# Mutating a nanobody against restriction-modification system control element Bcll

The target is restriction-modification system control element Bcll, from Pseudomonadota.

Target sequence: MKEAQSTESIPEIRLRFAQNLRTLRRLKNISQEELAFSAGISRVYLSDVERGNRAVTIDVMGKLAVGLDVDLVVLLDKNPLQHLA

Starting nanobody, numbered sequentially along the chain: QVQLQESGGGLVQAGGSLRLSCAASGRFVSRMNIGWFRQAPGKEREFVATVGAIRLSTVYADFVKGRFTLSRDNAKNMVYLQMNSLKPEDTAVYYCGAIRLFGDPDDPEEYDYWGQGTQVTVSS

Co-folded model of the target and the binder:
Amino acid sequence: MKEAQSTESIPEIRLRFAQNLRTLRRLKNISQEELAFSAGISRVYLSDVERGNRAVTIDVMGKLAVGLDVDLVVLLDKNPLQHLA
Amino acid sequence: QVQLQESGGGLVQAGGSLRLSCAASGRFVSRMNIGWFRQAPGKEREFVATVGAIRLSTVYADFVKGRFTLSRDNAKNMVYLQMNSLKPEDTAVYYCGAIRLFGDPDDPEEYDYWGQGTQVTVSS
Repeated sequence: MKEAQSTESIPEIRLRFAQNLRTLRRLKNISQEELAFSAGISRVYLSDVERGNRAVTIDVMGKLAVGLDVDLVVLLDKNPLQHLA
Repeated sequence: QVQLQESGGGLVQAGGSLRLSCAASGRFVSRMNIGWFRQAPGKEREFVATVGAIRLSTVYADFVKGRFTLSRDNAKNMVYLQMNSLKPEDTAVYYCGAIRLFGDPDDPEEYDYWGQGTQVTVSS
């Protein structure tokens, strides 16, 4: 059985998390290197996460949320920016 | 790569006050939690207080009972421990340490960096 590598096989929630993560990190003026340090991962790994190229664990998602000072639910929300008001 | 330097220790009479400072430097030190521990002769290093890097929230050991106040100034990379109503039992070497966000802040074995310590002596 071969792994599916097309964009059609990428779960919508992974893409949502990736997009929300990048959006919030940039809005808070946090570099990839800074956030990666806070989450205990490499900058290269974080770059892959932000492009949707990594299936991350719930623990990694939680560490990223703490590094951004948001609850994890914000990173999984369809409308993440409404939580910043 | 992270360096910590304590200051402000000394001799004080019971009921007195001291303010300890921890000067922190190094890459990403502003994203590490900073804690204070103390060690009396013949005893293990004991958790005193910690202040968070992101939200600057504080946690205190039970024996503090409101006598100590911990604060952090990220612009200066300084952490301050204001110690009031000091007792002879507070006599110890006080250390500041730095720990990553997800370490257990009251476990000294999880701290990555330590200062050299500053002696606090409280006389009767």

All structures and binding outcomes here are predicted by computer, and none is measured.

## Trial 1

Problem: Would mutating the binder's Arg31 to Met likely compromise its hold on the target?

Solution: Yes, severely, and the starting design remains the running best. Arg31, in CDR1, hydrogen-bonds to target Ser38 and the backbone of Glu34 and Gly67, and lies against Glu34 and Phe37. Methionine cannot donate those bonds, which may be why no reliable complex emerges.

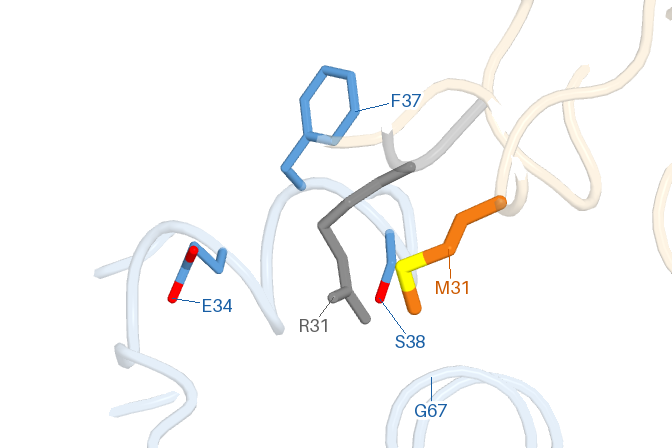
Arg31 (gray) to Met (orange), with target Glu34, Phe37, Ser38 and Gly67 (blue). Dashes in these pictures mark polar contacts in a single prediction; only those that persist from model to model count as bonds in the text.

## Trial 2

Problem: If the Leu101 to Thr variant were made, would it lose grip on the target?

Solution: Yes, its predicted grip loosens. Leu101, in CDR3, rests on target Ser38, whereas the shorter, more polar threonine only grazes Ser38 and Val66. The binder's Phe102 trades target Val66 for Ser38 and Ala39, and its Arg31 leaves target Phe37, suggesting that leucine helps seat other residues.

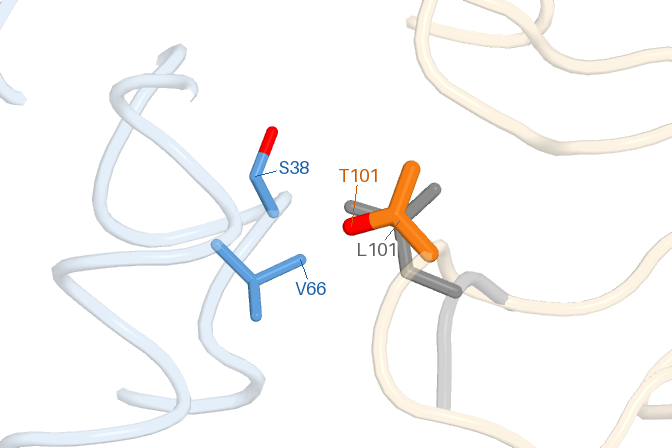
Leu101 to Thr, with target Ser38 and Val66.

## Trial 3

Problem: Would you keep the Asp112 to Ala variant or drop it?

Solution: Keep it; predicted binding improves, making this the running best. Neither side chain at this CDR3 position touches the target steadily, so contacts do not explain the gain. Shedding a negative charge might suit the target's acidic site.

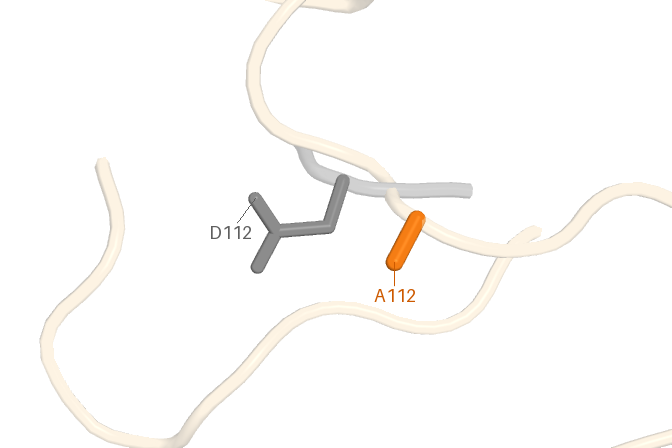
Asp112 to Ala, with no target residue near enough to draw.

## Trial 4

Problem: What do Arg27 to His, Phe28 to Trp, Ile54 to Thr and Phe102 to Leu do to the interaction?

Solution: They loosen it greatly in the model, leaving the binder's position uncertain. In the running best, Arg27 forms a salt bridge with target Glu33, and Phe28 covers target Glu33, Glu34 and Phe37. Ile54 meets target Asp69, and Phe102 lies on target Lys63 and Val66. No single mutation can be blamed.

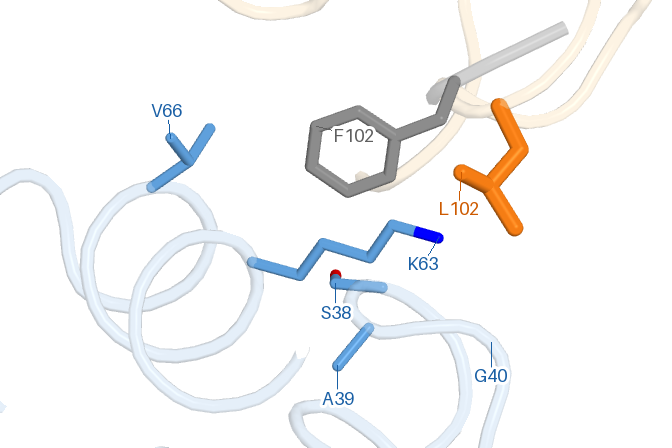
Phe102 to Leu, overlaid on the earlier pose, near target Ser38, Lys63 and Val66.

## Trial 5

Problem: Would Arg27 to Lys, Ile34 to Met, Arg55 to Gly and Gly103 to Arg likely compromise the binder's hold?

Solution: Unlikely; the predicted hold tightens, and all four enter the running best. Lys27 preserves the salt bridge to target Glu33, but Gly55, in CDR2, gives up the one to target Asp69. Binder positions 34 and 103 make no lasting contact before or after, so the contacts leave this shared gain unexplained.

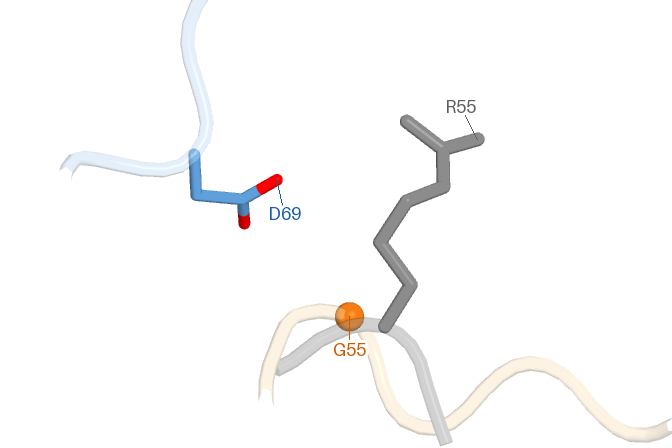
Arg55 to Gly, with target Asp69.

## Trial 6

Problem: With Phe28 to Leu, Ile54 to Met, Arg100 to Lys and Phe102 to Tyr, would the binder lose grip?

Solution: Yes, its predicted grip loosens sharply, with no dependable binding arrangement. Arg100, in CDR3 of the running best, leans on target Phe37 and hydrogen-bonds to its backbone, which the shorter lysine may not manage. Three hydrophobic contact residues change too, so the cause is unresolved.

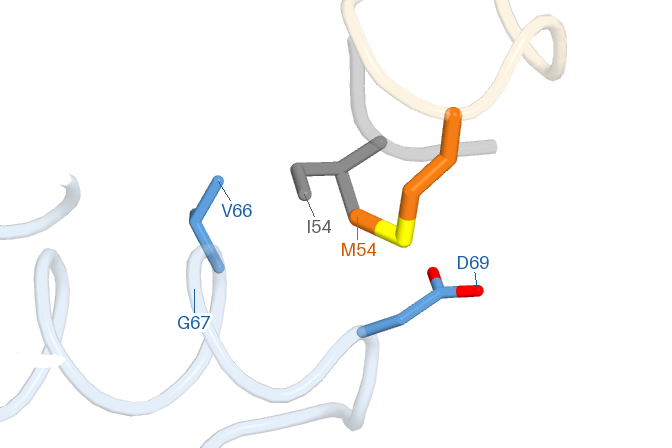
Ile54 to Met, overlaid on the earlier pose, near target Val66, Gly67 and Asp69.

## Trial 7

Problem: Would you keep or drop a variant with only Phe102 to Tyr?

Solution: Drop it; predicted binding suffers badly, and the binder cannot be placed with confidence. Tyrosine adds just a hydroxyl to the ring that sits on target Lys63 and Val66. That patch may have little room for extra bulk or polarity.

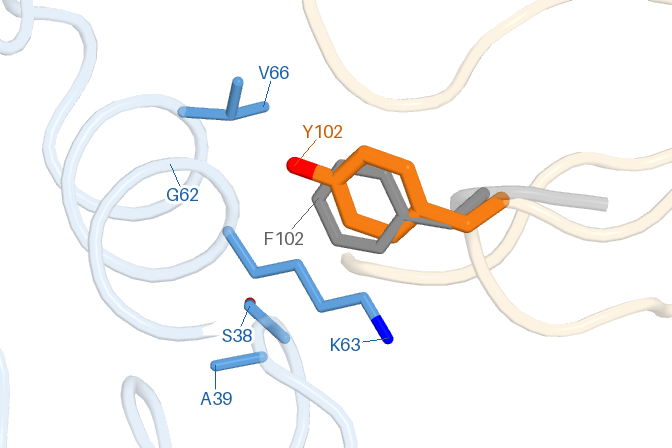
Phe102 to Tyr, with target Ser38, Ala39, Lys63 and Val66.

## Trial 8

Problem: What does Arg31 to Leu do to the interaction?

Solution: It greatly loosens the modelled interaction, and no convincing complex forms. Arg31 in the running best touches target Phe37 and hydrogen-bonds to Ser38 and the Gly67 backbone. Leucine, like methionine, offers only a hydrophobic surface, so those bonds probably matter.

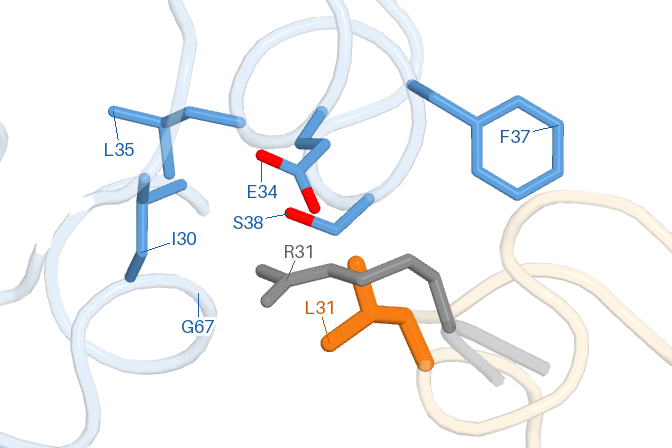
Arg31 to Leu, with target Glu34, Phe37, Ser38 and Gly67.

## Trial 9

Problem: Would Arg31 to Asp with Phe102 to Tyr likely compromise the hold?

Solution: Yes, the predicted hold is far weaker and the docking uncertain. Tyr102 is already damaging alone, so aspartate's share is unknown, though its short, acidic side chain is unlikely to replace arginine's bonds to target Ser38 and Gly67.

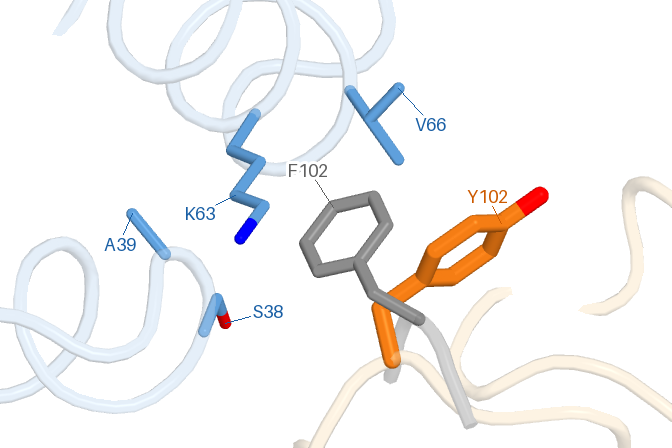
Phe102 to Tyr, overlaid on the earlier pose, near target Lys63 and Val66.

## Trial 10

Problem: If the Gly55 to Asp and Leu101 to Gly variant were made, would it lose grip?

Solution: Yes, much of its predicted grip goes, along with any clear placement. Asp55 would bring a like charge near target Asp69, while Gly101 removes the side chain resting on target Ser38. Either could be responsible.

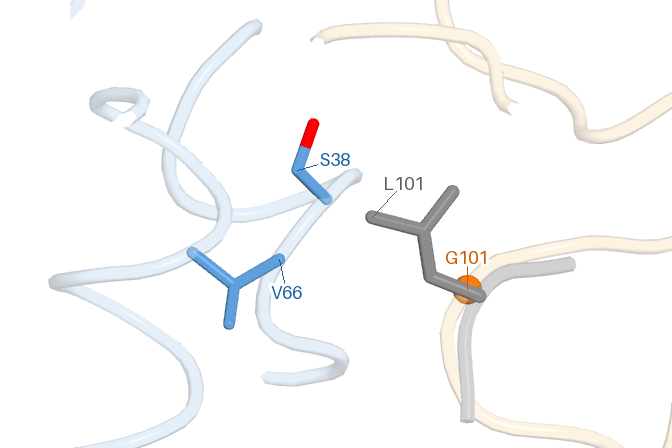
Leu101 to Gly, overlaid on the earlier pose, near target Ser38 and Val66.

## Trial 11

Problem: Would you keep or drop the variant with Ile54 to Lys and Phe102 to Lys?

Solution: Drop it; predicted binding falls steeply, without a trustworthy complex. Lys54 could in principle pair with target Asp69, but Lys102 replaces a ring with a positive charge beside target Lys63. Their effects cannot be separated.

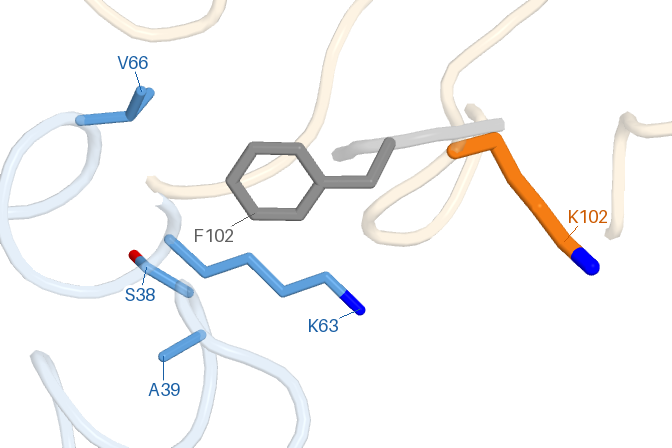
Phe102 to Lys, overlaid on the earlier pose, near target Lys63 and Val66.

## Trial 12

Problem: What do Arg31 to Pro and Ile54 to Lys do to the interaction?

Solution: They loosen it drastically in the prediction, leaving the binder poorly located. Proline forfeits the hydrogen bonds to target Ser38 and Gly67 and may distort CDR1. The effect of Lys54 near target Asp69 again cannot be isolated.

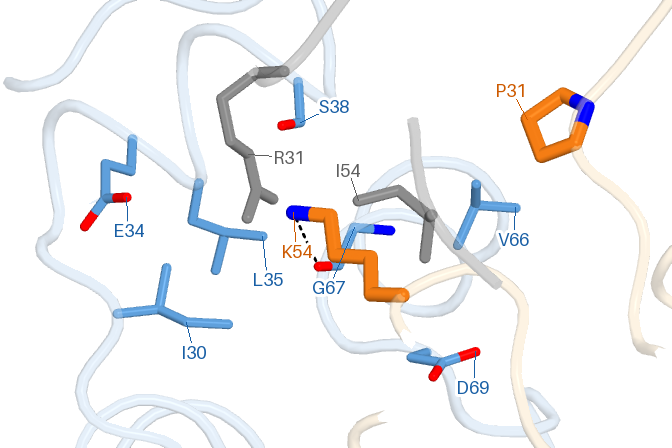
Arg31 to Pro and Ile54 to Lys, with target Glu34, Ser38, Gly67 and Asp69.

## Trial 13

Problem: Would Met32 to Gln, Ile54 to Asn, Gly55 to Asp and Arg100 to Lys likely compromise the hold?

Solution: Yes, heavily, and the model settles on no binding mode. Met32 and Arg100 both contact target Phe37, while Ile54 and, faintly, Gly55 contact target Asp69. Lost hydrophobic packing and charge repulsion could both contribute.

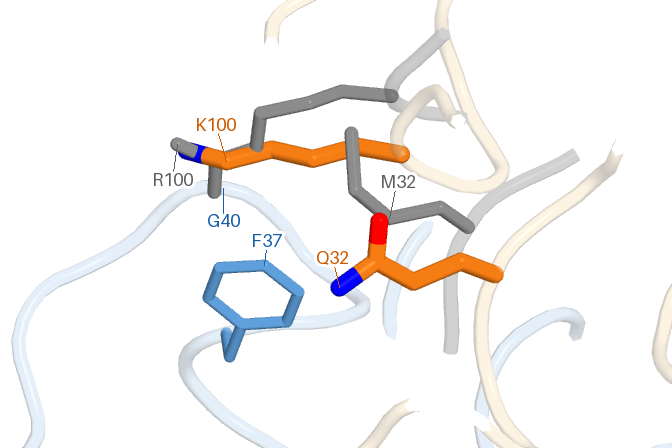
Met32 to Gln and Arg100 to Lys, with target Phe37 and Gly40.

## Trial 14

Problem: If the Phe102 to Glu variant were made, would it lose grip?

Solution: Yes, its predicted grip is far looser and its position doubtful. Glutamate could complement target Lys63, yet phenylalanine's nonpolar contact with that side chain and Val66 appears to matter more.

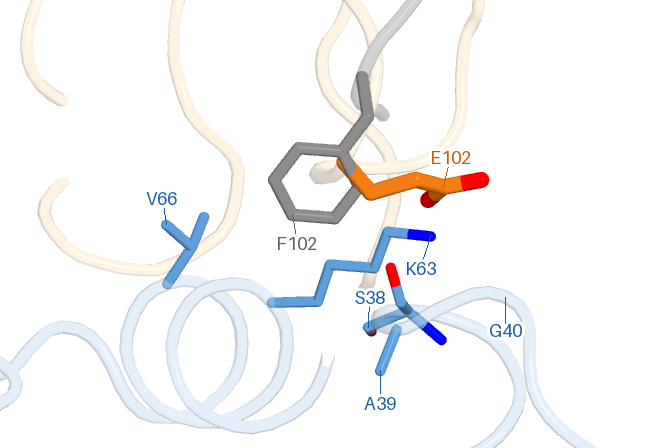
Phe102 to Glu, with target Ser38, Lys63 and Val66.

## Trial 15

Problem: Would you keep or drop the variant with Phe28 to Leu and Gly55 to Tyr?

Solution: Drop it; predicted binding is much poorer, with no credible docking. Leucine offers less surface than phenylalanine to target Glu33, Glu34 and Phe37, and tyrosine adds bulk near target Asp69. Either may be at fault.

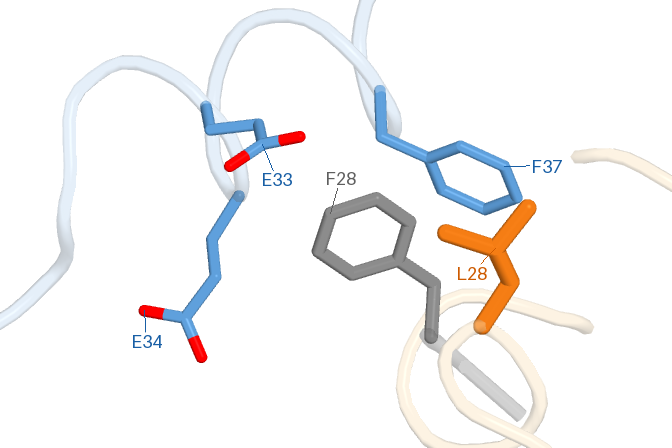
Phe28 to Leu, overlaid on the earlier pose, near target Glu33, Glu34 and Phe37.

## Trial 16

Problem: What does Phe28 to Arg do to the interaction?

Solution: It severely loosens the predicted interaction, and no well-defined complex remains. Although target Glu33 and Glu34 are acidic, a positive charge does not substitute for the ring. Aromatic packing across them and Phe37 is probably what counts.

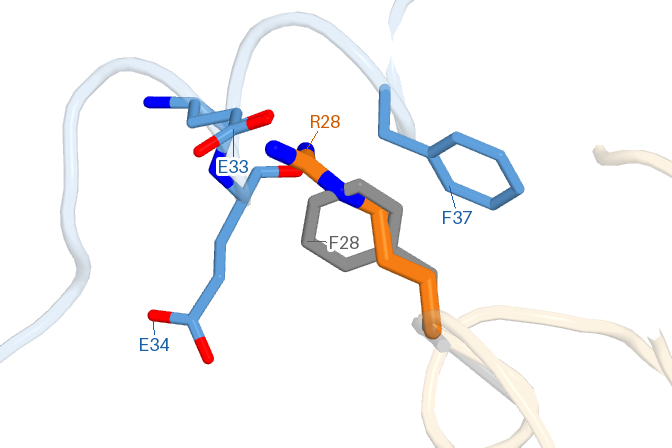
Phe28 to Arg, overlaid on the earlier pose, near target Glu33, Glu34 and Phe37.

## Trial 17

Problem: Would Lys27 to Arg with Gly55 to Arg likely compromise the hold?

Solution: Unlikely; the predicted hold tightens, and this becomes the running best. Both mutations restore starting residues. Arg55 regains its salt bridge with target Asp69, while Arg27 only brushes target Glu33, where lysine forms a bridge. The Asp69 pairing is the likelier source of the gain, though it is not tested alone.

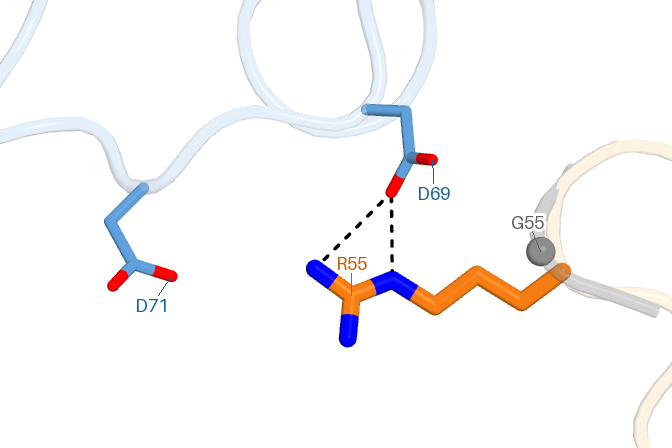
Gly55 to Arg, with target Asp69 and Asp71.

## Trial 18

Problem: If the Phe102 to Trp variant were made, would it lose grip?

Solution: Yes, its predicted grip loosens greatly. Tryptophan keeps the contact with target Lys63 but loses Val66, which the binder's Leu101 picks up. The larger ring seems to fit this patch poorly.

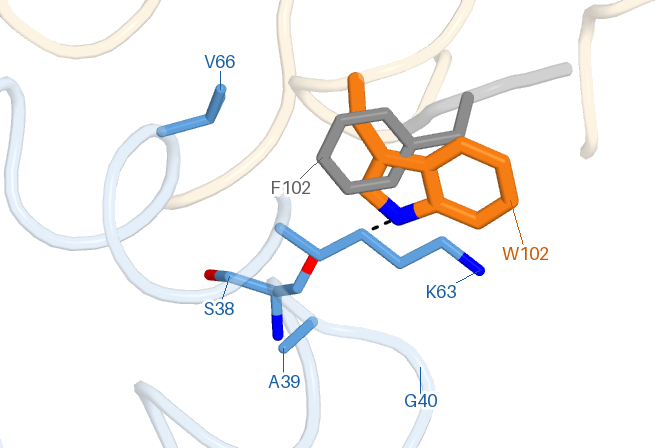
Phe102 to Trp, with target Ser38, Lys63 and Val66.

## What this target wants

The best design overall comes from trial 17 and carries Ile34 to Met, Gly103 to Arg and Asp112 to Ala. It is predicted to bind far better than the start, with moderate confidence in its interface.

Final sequence: QVQLQESGGGLVQAGGSLRLSCAASGRFVSRMNMGWFRQAPGKEREFVATVGAIRLSTVYADFVKGRFTLSRDNAKNMVYLQMNSLKPEDTAVYYCGAIRLFRDPDDPEEYAYWGQGTQVTVSS

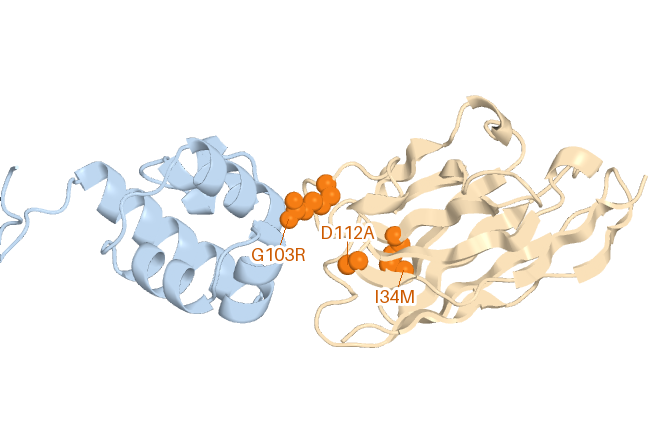
The final complex, with the target pale blue, the binder pale orange and side chains differing from the start as orange spheres.

The predictions favor keeping the binder's contact residues: phenylalanine at 28 over target Glu33, Glu34 and Phe37, arginine at 31 bonding to target Ser38 and Gly67, leucine at 101 on target Ser38, and phenylalanine at 102 on target Lys63 and Val66. With less direct evidence, they favor Met32 and Arg100 against target Phe37, and Ile54 and a salt-bridging Arg55 at target Asp69.

They argue against replacing either phenylalanine with a charged residue, enlarging the ring at 102, shortening Leu101 or removing the hydrogen-bond donors at 31. The three retained mutations make no steady target contact and together raise the binder's positive charge, which may suit this acidic site, though that explanation is untested.